Designing a minibinder for lactoylglutathione lyase

The target is lactoylglutathione lyase from Bacillota, or possibly one domain of it. The site is a patch of strands and adjoining loops, mixing hydrophobic and polar side chains. The binder has 64 residues and meets it with an N-terminal loop and two helices.

Target sequence: MNLCWITLNVKNMQESLKFYNELLGIKIFRKFSPRPGVDIAMLGEEGNPKIELICSRNNNSEIQSRGISIGFEVKSLDESMEYMKSKGIVIKRGPISPSPKVKFFFIDDPDGIEIQIVENR

Starting binder: SPEPDLKDPDFQEFLKGFNKRYDELEERTAGLSKEEQDEQIRRYLNSFMGMYEQFMAEKRARQQ

Folding the sequences together gives this model.
Amino acid sequence: MNLCWITLNVKNMQESLKFYNELLGIKIFRKFSPRPGVDIAMLGEEGNPKIELICSRNNNSEIQSRGISIGFEVKSLDESMEYMKSKGIVIKRGPISPSPKVKFFFIDDPDGIEIQIVENR
Amino acid sequence: SPEPDLKDPDFQEFLKGFNKRYDELEERTAGLSKEEQDEQIRRYLNSFMGMYEQFMAEKRARQQ
Repeated sequence: MNLCWITLNVKNMQESLKFYNELLGIKIFRKFSPRPGVDIAMLGEEGNPKIELICSRNNNSEIQSRGISIGFEVKSLDESMEYMKSKGIVIKRGPISPSPKVKFFFIDDPDGIEIQIVENR
Repeated sequence: SPEPDLKDPDFQEFLKGFNKRYDELEERTAGLSKEEQDEQIRRYLNSFMGMYEQFMAEKRARQQ
């Protein structure tokens, strides 16, 4: 059993793509509209787990995922923090280093989903 | 391959069935509150990739 994708119901596809594709650099694998008023995007490299973004008019309530944190690994946390600041992204929490082997910080996506940027040594 | 080709005739056949079921669900749920209808449609939309993979698996089985 392998993780294949995580589905996020998003309020605005363009804002989510600015976050995951443009800011975080995650490749758009597929993007299409199965019908008017519904947009779907798959983000990630071929052969790897994907983030599926679904935007529709039926997602009108604010959904906060307080029990979910999505981690993305980077080579240099310090460079990533400088990058986020240069793009005007608020560092919600961190940097935190609970051991010599790991440090991380947190940001929010456009829908309030917690994102953890992590450096593993 | 789990990712659909937008110009693939099999993908277009899948979309036709997917959208027919969408319309039936929307009609069937028209008497519910807006919040209840939206929840059912959102759950249906979240099934997109699983339904497509099942469609393609069944199609491959028929070709053998």

All structures and outcomes here are computed rather than measured, so real binding may differ. Each trial mutates the baseline, the best design so far. Target residues are always labelled as such, and all others belong to the binder.

Problem: How does F11I, in helix 1, stack up against the baseline on binding?

Solution: Roughly level, by prediction, so it is not kept. Isoleucine touches target F32 as phenylalanine does, suggesting that a ring is not essential here. The N-terminal loop loses contacts while helix 2 gains some.

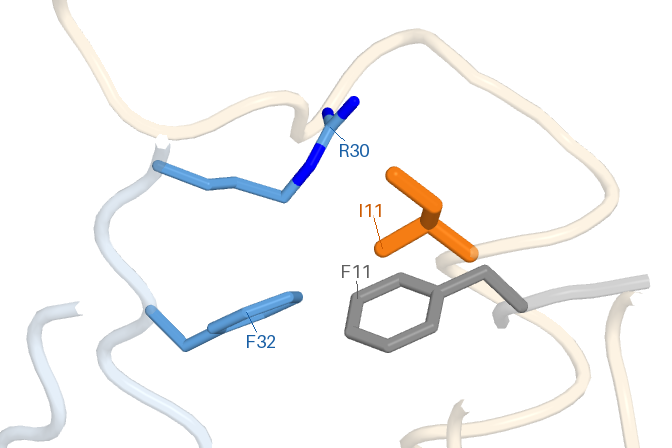
F11I near target R30 and F32, with the old side chain gray, the new one orange and target residues blue. These views use one predicted model apiece and draw its polar contacts as dashes; the text follows the consensus of the predictions, so the two can differ.

Problem: Is Y22F, in helix 1, enhancing, neutral or detrimental for affinity?

Solution: Neutral in the model, and the baseline stands. Either ring lies against target R35, so the tyrosine hydroxyl appears dispensable.

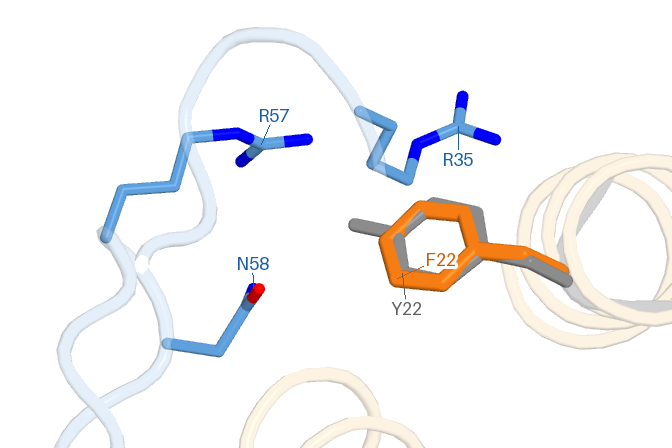
Y22F with target R35, R57 and N58.

Problem: Does G50V, in helix 2, impair binding?

Solution: Yes, predicted binding is impaired, and G50 stays. Glycine and valine both only graze target W5, so the contacts do not explain the loss.

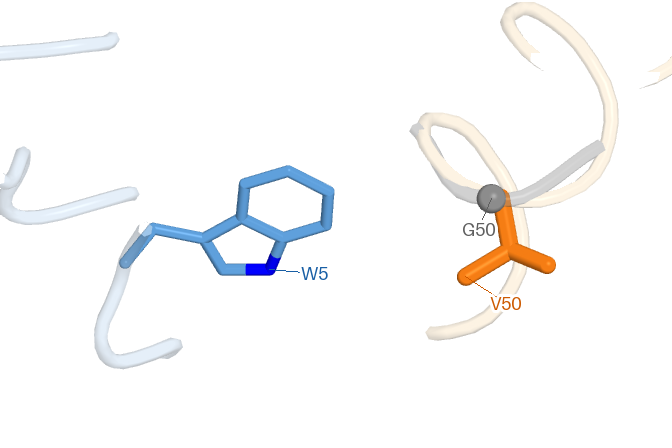
G50V beside target W5.

Problem: How does pairing E3Q in the N-terminal loop with Y22F affect binding?

Solution: Neutral, as computed, so neither is kept. Glutamine drops the negative charge but rests against target F29 just as glutamate does, and the ring at 22 still meets target R35.

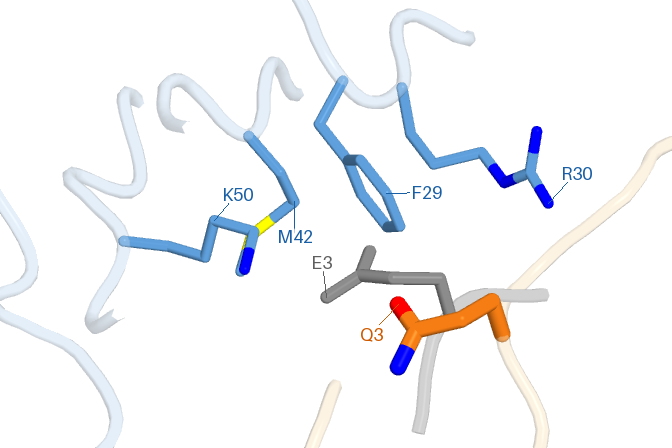
E3Q with target F29, R30, M42 and K50.

Problem: Does binding get worse or better with D10E, in helix 1?

Solution: Better, the model predicts, and this becomes the baseline. Neither acid has a steady target contact, so the effect is presumably indirect, perhaps through glutamate's greater preference for helices. F48 and Y52 now reach target M42, and M49 reaches target E52, while F48 leaves target P34.

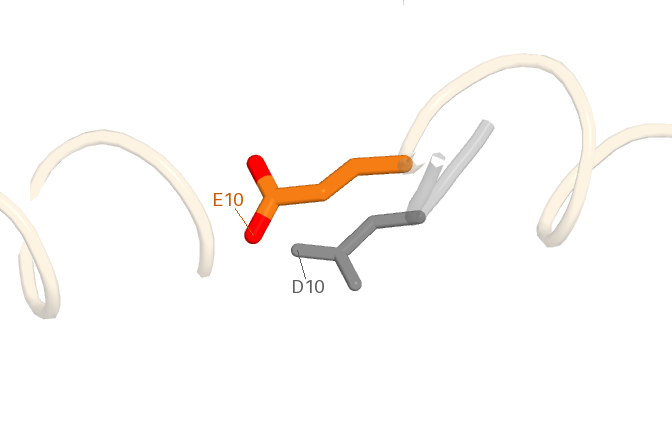
D10E, with no target residue close enough to draw.

Problem: How does L6Y, in the N-terminal loop, compare with the baseline?

Solution: Ahead of it in predicted binding, so Y6 is carried forward. Leucine lies against target F32, whereas tyrosine hydrogen bonds to the backbone of target S33, which may anchor the loop. P4 and M49 take up contact with target F32 as F11 lets go, and N46 loses its hydrogen bond to target N9.

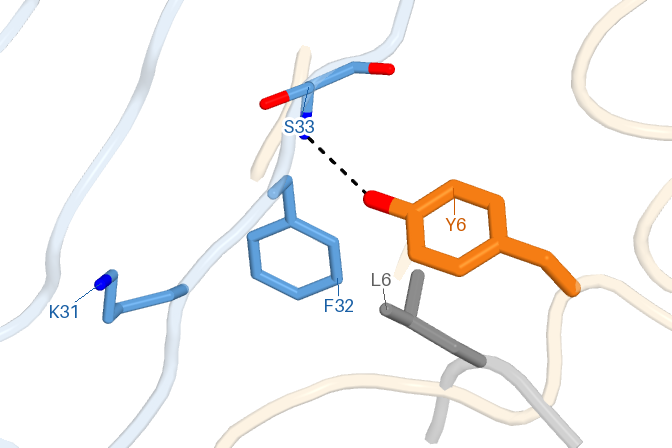
L6Y with target K31, F32 and S33.

Problem: How would you classify the effect of L15E in helix 1 with R42L in helix 2?

Solution: Detrimental to predicted affinity, and both are dropped. Glutamate still meets target P34, but puts a charge against a nonpolar ring. Leucine at 42 touches target N58, yet lacks arginine's hydrogen bond to that residue's backbone and its contact with target N9. Either mutation could be responsible.

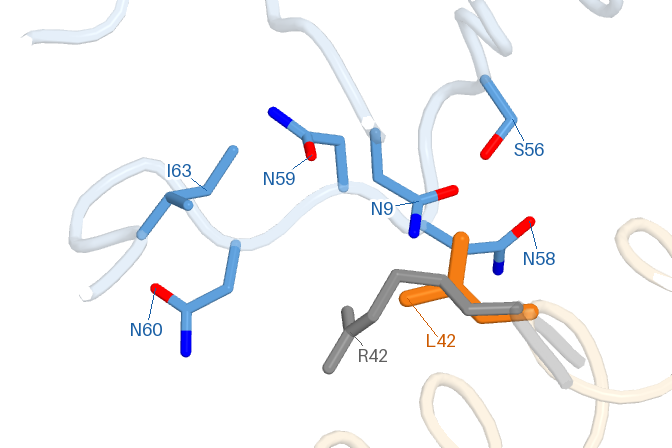
R42L with target N9, S56, N58, N59, N60 and I63.

Problem: Do the loop mutations E3D and Y6K impair binding?

Solution: Yes, in the model, so the baseline holds. Either acid at 3 only brushes the target. Lysine at 6 loses the hydrogen bond to target S33 and finds no steady partner, while P2 leaves target I28 and R30. A looser loop is plausible, though neither mutation is isolated.

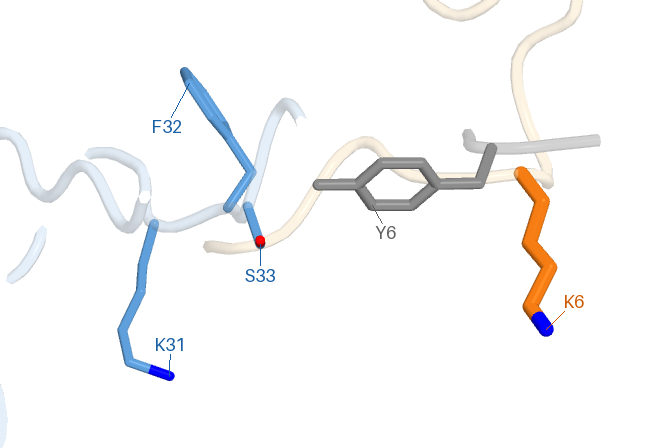
Y6K with target K31, F32 and S33.

Problem: What is the effect of P2E with Y6E?

Solution: Negative, by prediction, and neither is retained. Proline touches target I28 and R30 and shares a backbone hydrogen bond with target K31, whereas glutamate at 2 holds nothing steadily. Glutamate at 6 gives up the bond to target S33 and just skims target F32. Both losses may weaken the loop's hold.

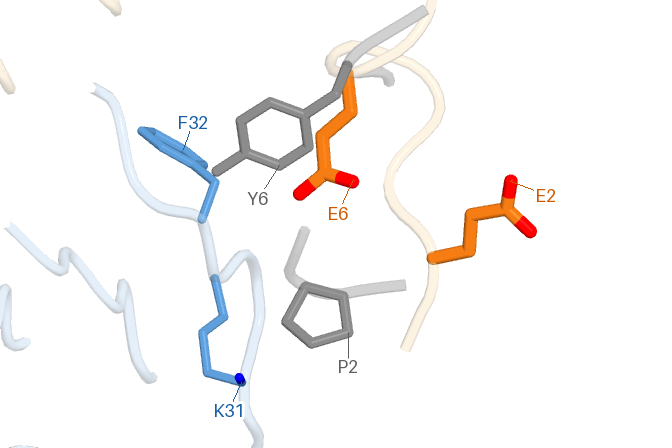
P2E and Y6E near target K31 and F32, with the old binder laid onto the new pose.

Problem: Is binding worse or better with L15F in helix 1 and F48Y in helix 2?

Solution: Far worse, as modelled, and both are discarded. Phenylalanine at 15 keeps target P34 and adds target F32. Tyrosine at 48 keeps the same neighbours, target F32, P34 and I40. Crowding or a hydroxyl in nonpolar surroundings might be costly, but the contacts alone do not explain the drop.

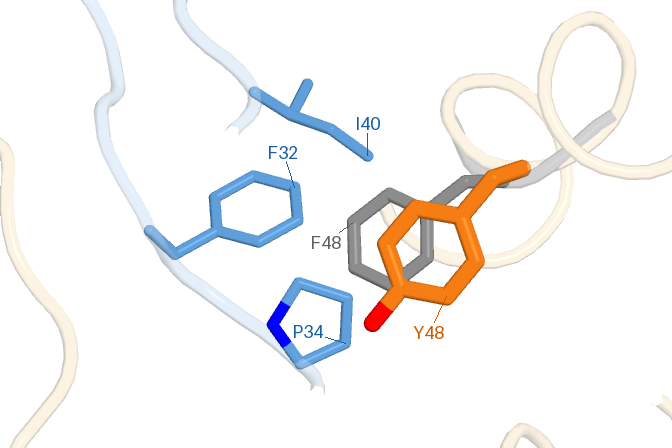
F48Y with target F32, P34 and I40.

Problem: How does L15K with R42N measure up to the baseline?

Solution: Behind it in predicted binding, so L15 and R42 remain. Lysine keeps the contact with target P34 but brings a charge. The shorter asparagine touches target N59 and loses arginine's links to target N9 and N58. Again the blame cannot be divided.

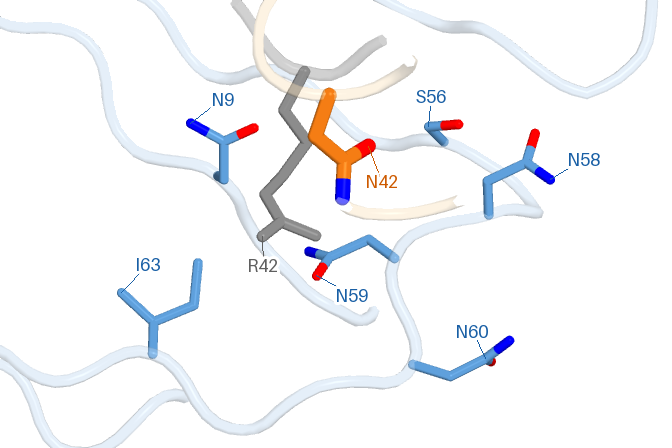
R42N with target N9, S56, N58, N59, N60 and I63.

Problem: On the present baseline, is E3Q with Y22F enhancing, neutral or detrimental?

Solution: Enhancing, the model says, and both join the baseline. Where glutamate only grazes target K31, glutamine hydrogen bonds to the backbone of target F29 and K31 and touches target R30. P2 shifts to target F29 and the backbone of target R30, and F22 keeps the contact with target R35. The visible changes lie mostly in the loop, but neither mutation is tested alone here. The same pair is neutral in the starting design, so its value seems to depend on E10, Y6 or both.

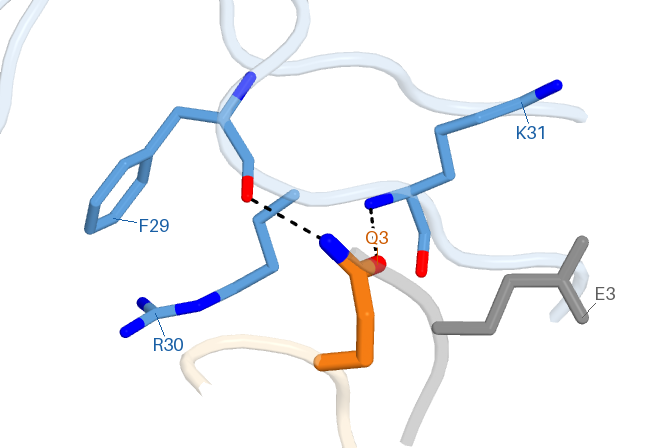
E3Q with target F29, R30 and K31.

Problem: Does the reversion Y6L impair binding?

Solution: Yes, severely by prediction, and Y6 stays. Leucine returns to target F32 but cannot supply tyrosine's hydrogen bond to target S33. M49 and Y52 also leave target F32, and E53 leaves target W5, suggesting that Y6 helps seat helix 2 as well.

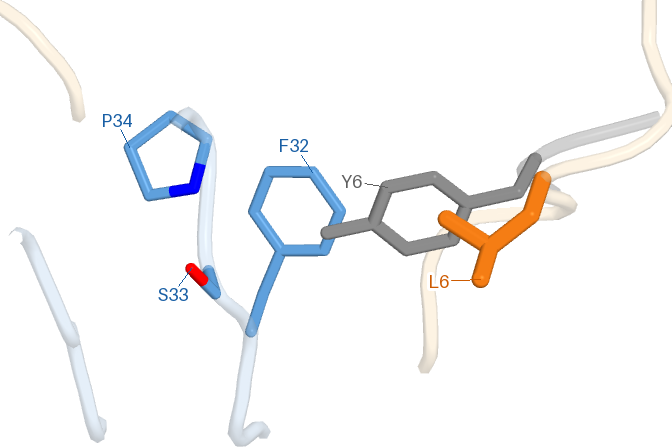
Y6L with target F32, S33 and P34.

Problem: What does K34L, in helix 2, do to binding?

Solution: Nothing much, as computed, and it is not adopted. Lysine hardly reaches target R57, and leucine has no steady contact. D38 switches from target N58 to target N60, and R42 loses its hydrogen bond to target N58, so this polar edge seems adaptable.

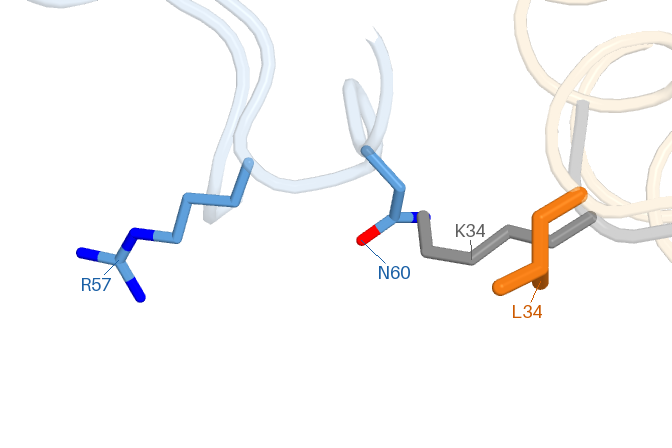
K34L with target R57 and N60.

Problem: Does N19K, in helix 1, make binding worse or better?

Solution: Much worse, the model predicts, so N19 is retained. Asparagine hydrogen bonds to target R35 and the backbone of target P34, while lysine merely touches target P34. Its length and positive charge probably fit poorly beside the arginine, and a new salt bridge from E26 to target R35 does not compensate.

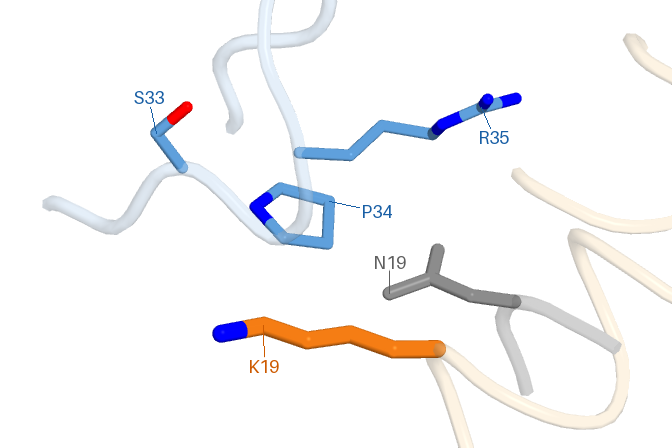
N19K with target S33, P34 and R35.

Problem: Where does F11E with L15G, both in helix 1, stand against the baseline?

Solution: Far behind in predicted binding, and both are rejected. F11's light touch on target F32 and L15's contact with target P34 vanish, and P2 and Q3 lose links to the target too. Lost hydrophobic bulk and a helix weakened by glycine could both contribute.

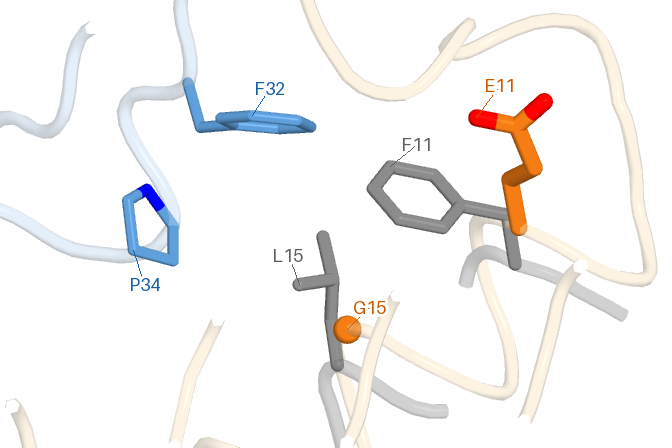
F11E and L15G with target F32 and P34.

Problem: Would you class F48M, in helix 2, as enhancing, neutral or detrimental?

Solution: Detrimental to computed affinity, so F48 stays. Methionine reaches the same target F32, P34 and I40, but a flexible chain may fill this patch less well than a flat, nonpolar ring. Nearby, Y52 loses target F32 and M49 loses target E52.

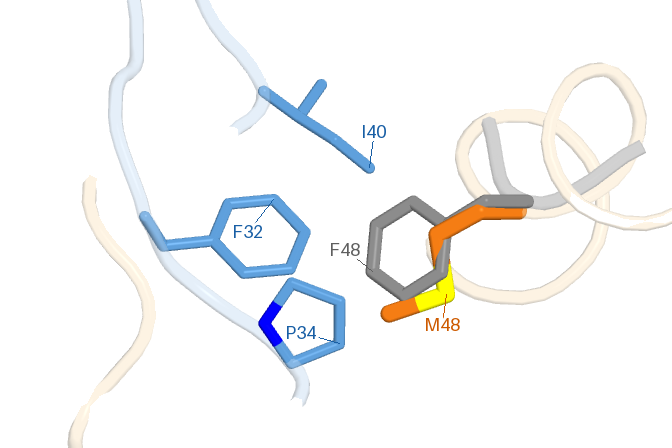
F48M with target F32, P34 and I40.

Problem: Do F18I and N19V, in helix 1, impair binding?

Solution: Yes, predicted binding falls sharply, and neither is kept. In the baseline, F18 lies against target P34 and N19 bonds to target P34 and R35. The variant cannot be placed reliably on the target, so its contacts are unknown. Valine lacks asparagine's amide and both new residues are poorer helix formers, but their effects cannot be separated.

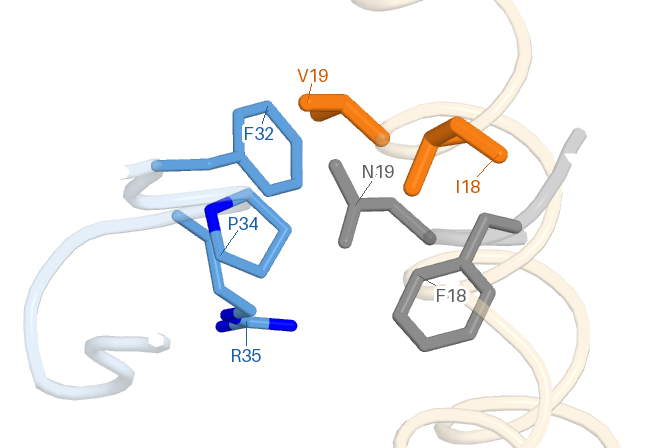
F18I and N19V with target F32, P34 and R35.

Problem: Put briefly, what is the effect of I41A, in helix 2, on binding?

Solution: Strongly negative in the model, so I41 remains. Alanine still touches target N58, but R42 loses its hydrogen bond there. That bond also goes with K34L at no apparent cost, so the likelier cause is the loss of isoleucine's bulk, which may support the binder's own fold.

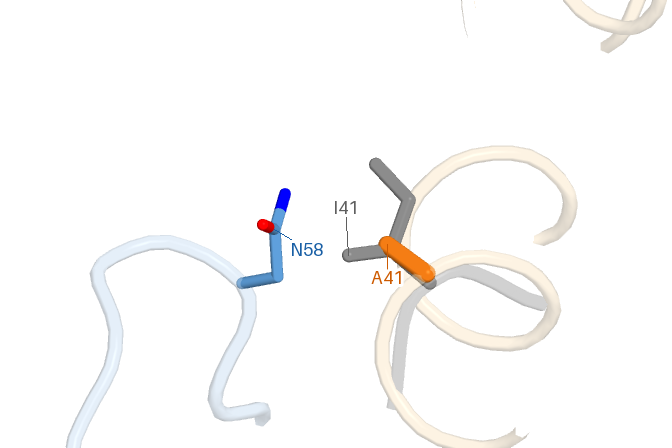
I41A beside target N58.

The best design overall carries E3Q, L6Y, D10E and Y22F. It is predicted to bind far better than the starting design, with a confidently modelled interface.

Final binder: SPQPDYKDPEFQEFLKGFNKRFDELEERTAGLSKEEQDEQIRRYLNSFMGMYEQFMAEKRARQQ

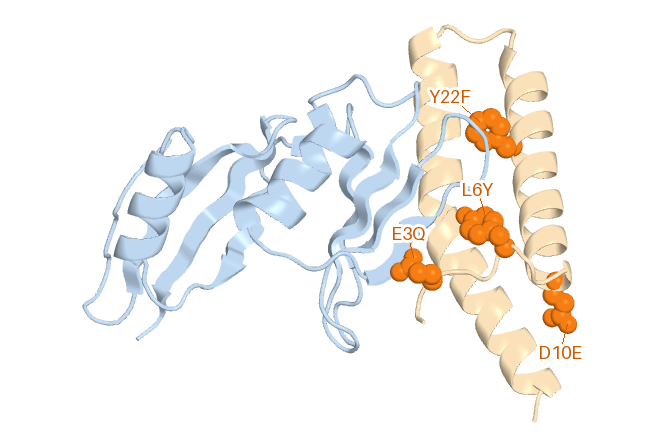
The final complex, with the target pale blue, the binder pale orange and side chains that differ from the start as orange spheres.

The predictions favor a binder that covers the hydrophobic patch of target F32, P34 and I40 and hydrogen bonds to the exposed backbone alongside it. Phenylalanine at 48 suits the patch, with L15 and F18 against target P34 and M49 and Y52 against target F32. The backbone from target F29 to P34 is best served by tyrosine at 6 and asparagine at 19, joined by P2 and Q3. Target R35 takes N19's amide, a salt bridge from D23 and either ring tried at 22. Near target N58, the favored design keeps a bulky hydrophobic residue at 41 and arginine at 42. Away from the interface, glutamate is preferred to aspartate at 10.

The predictions argue against leucine at 6, lysine at 19, alanine at 41, methionine at 48 and valine at 50. Charges at 6 or 15 and replacements of R42 also fare poorly, though only in pairs that leave their individual costs uncertain.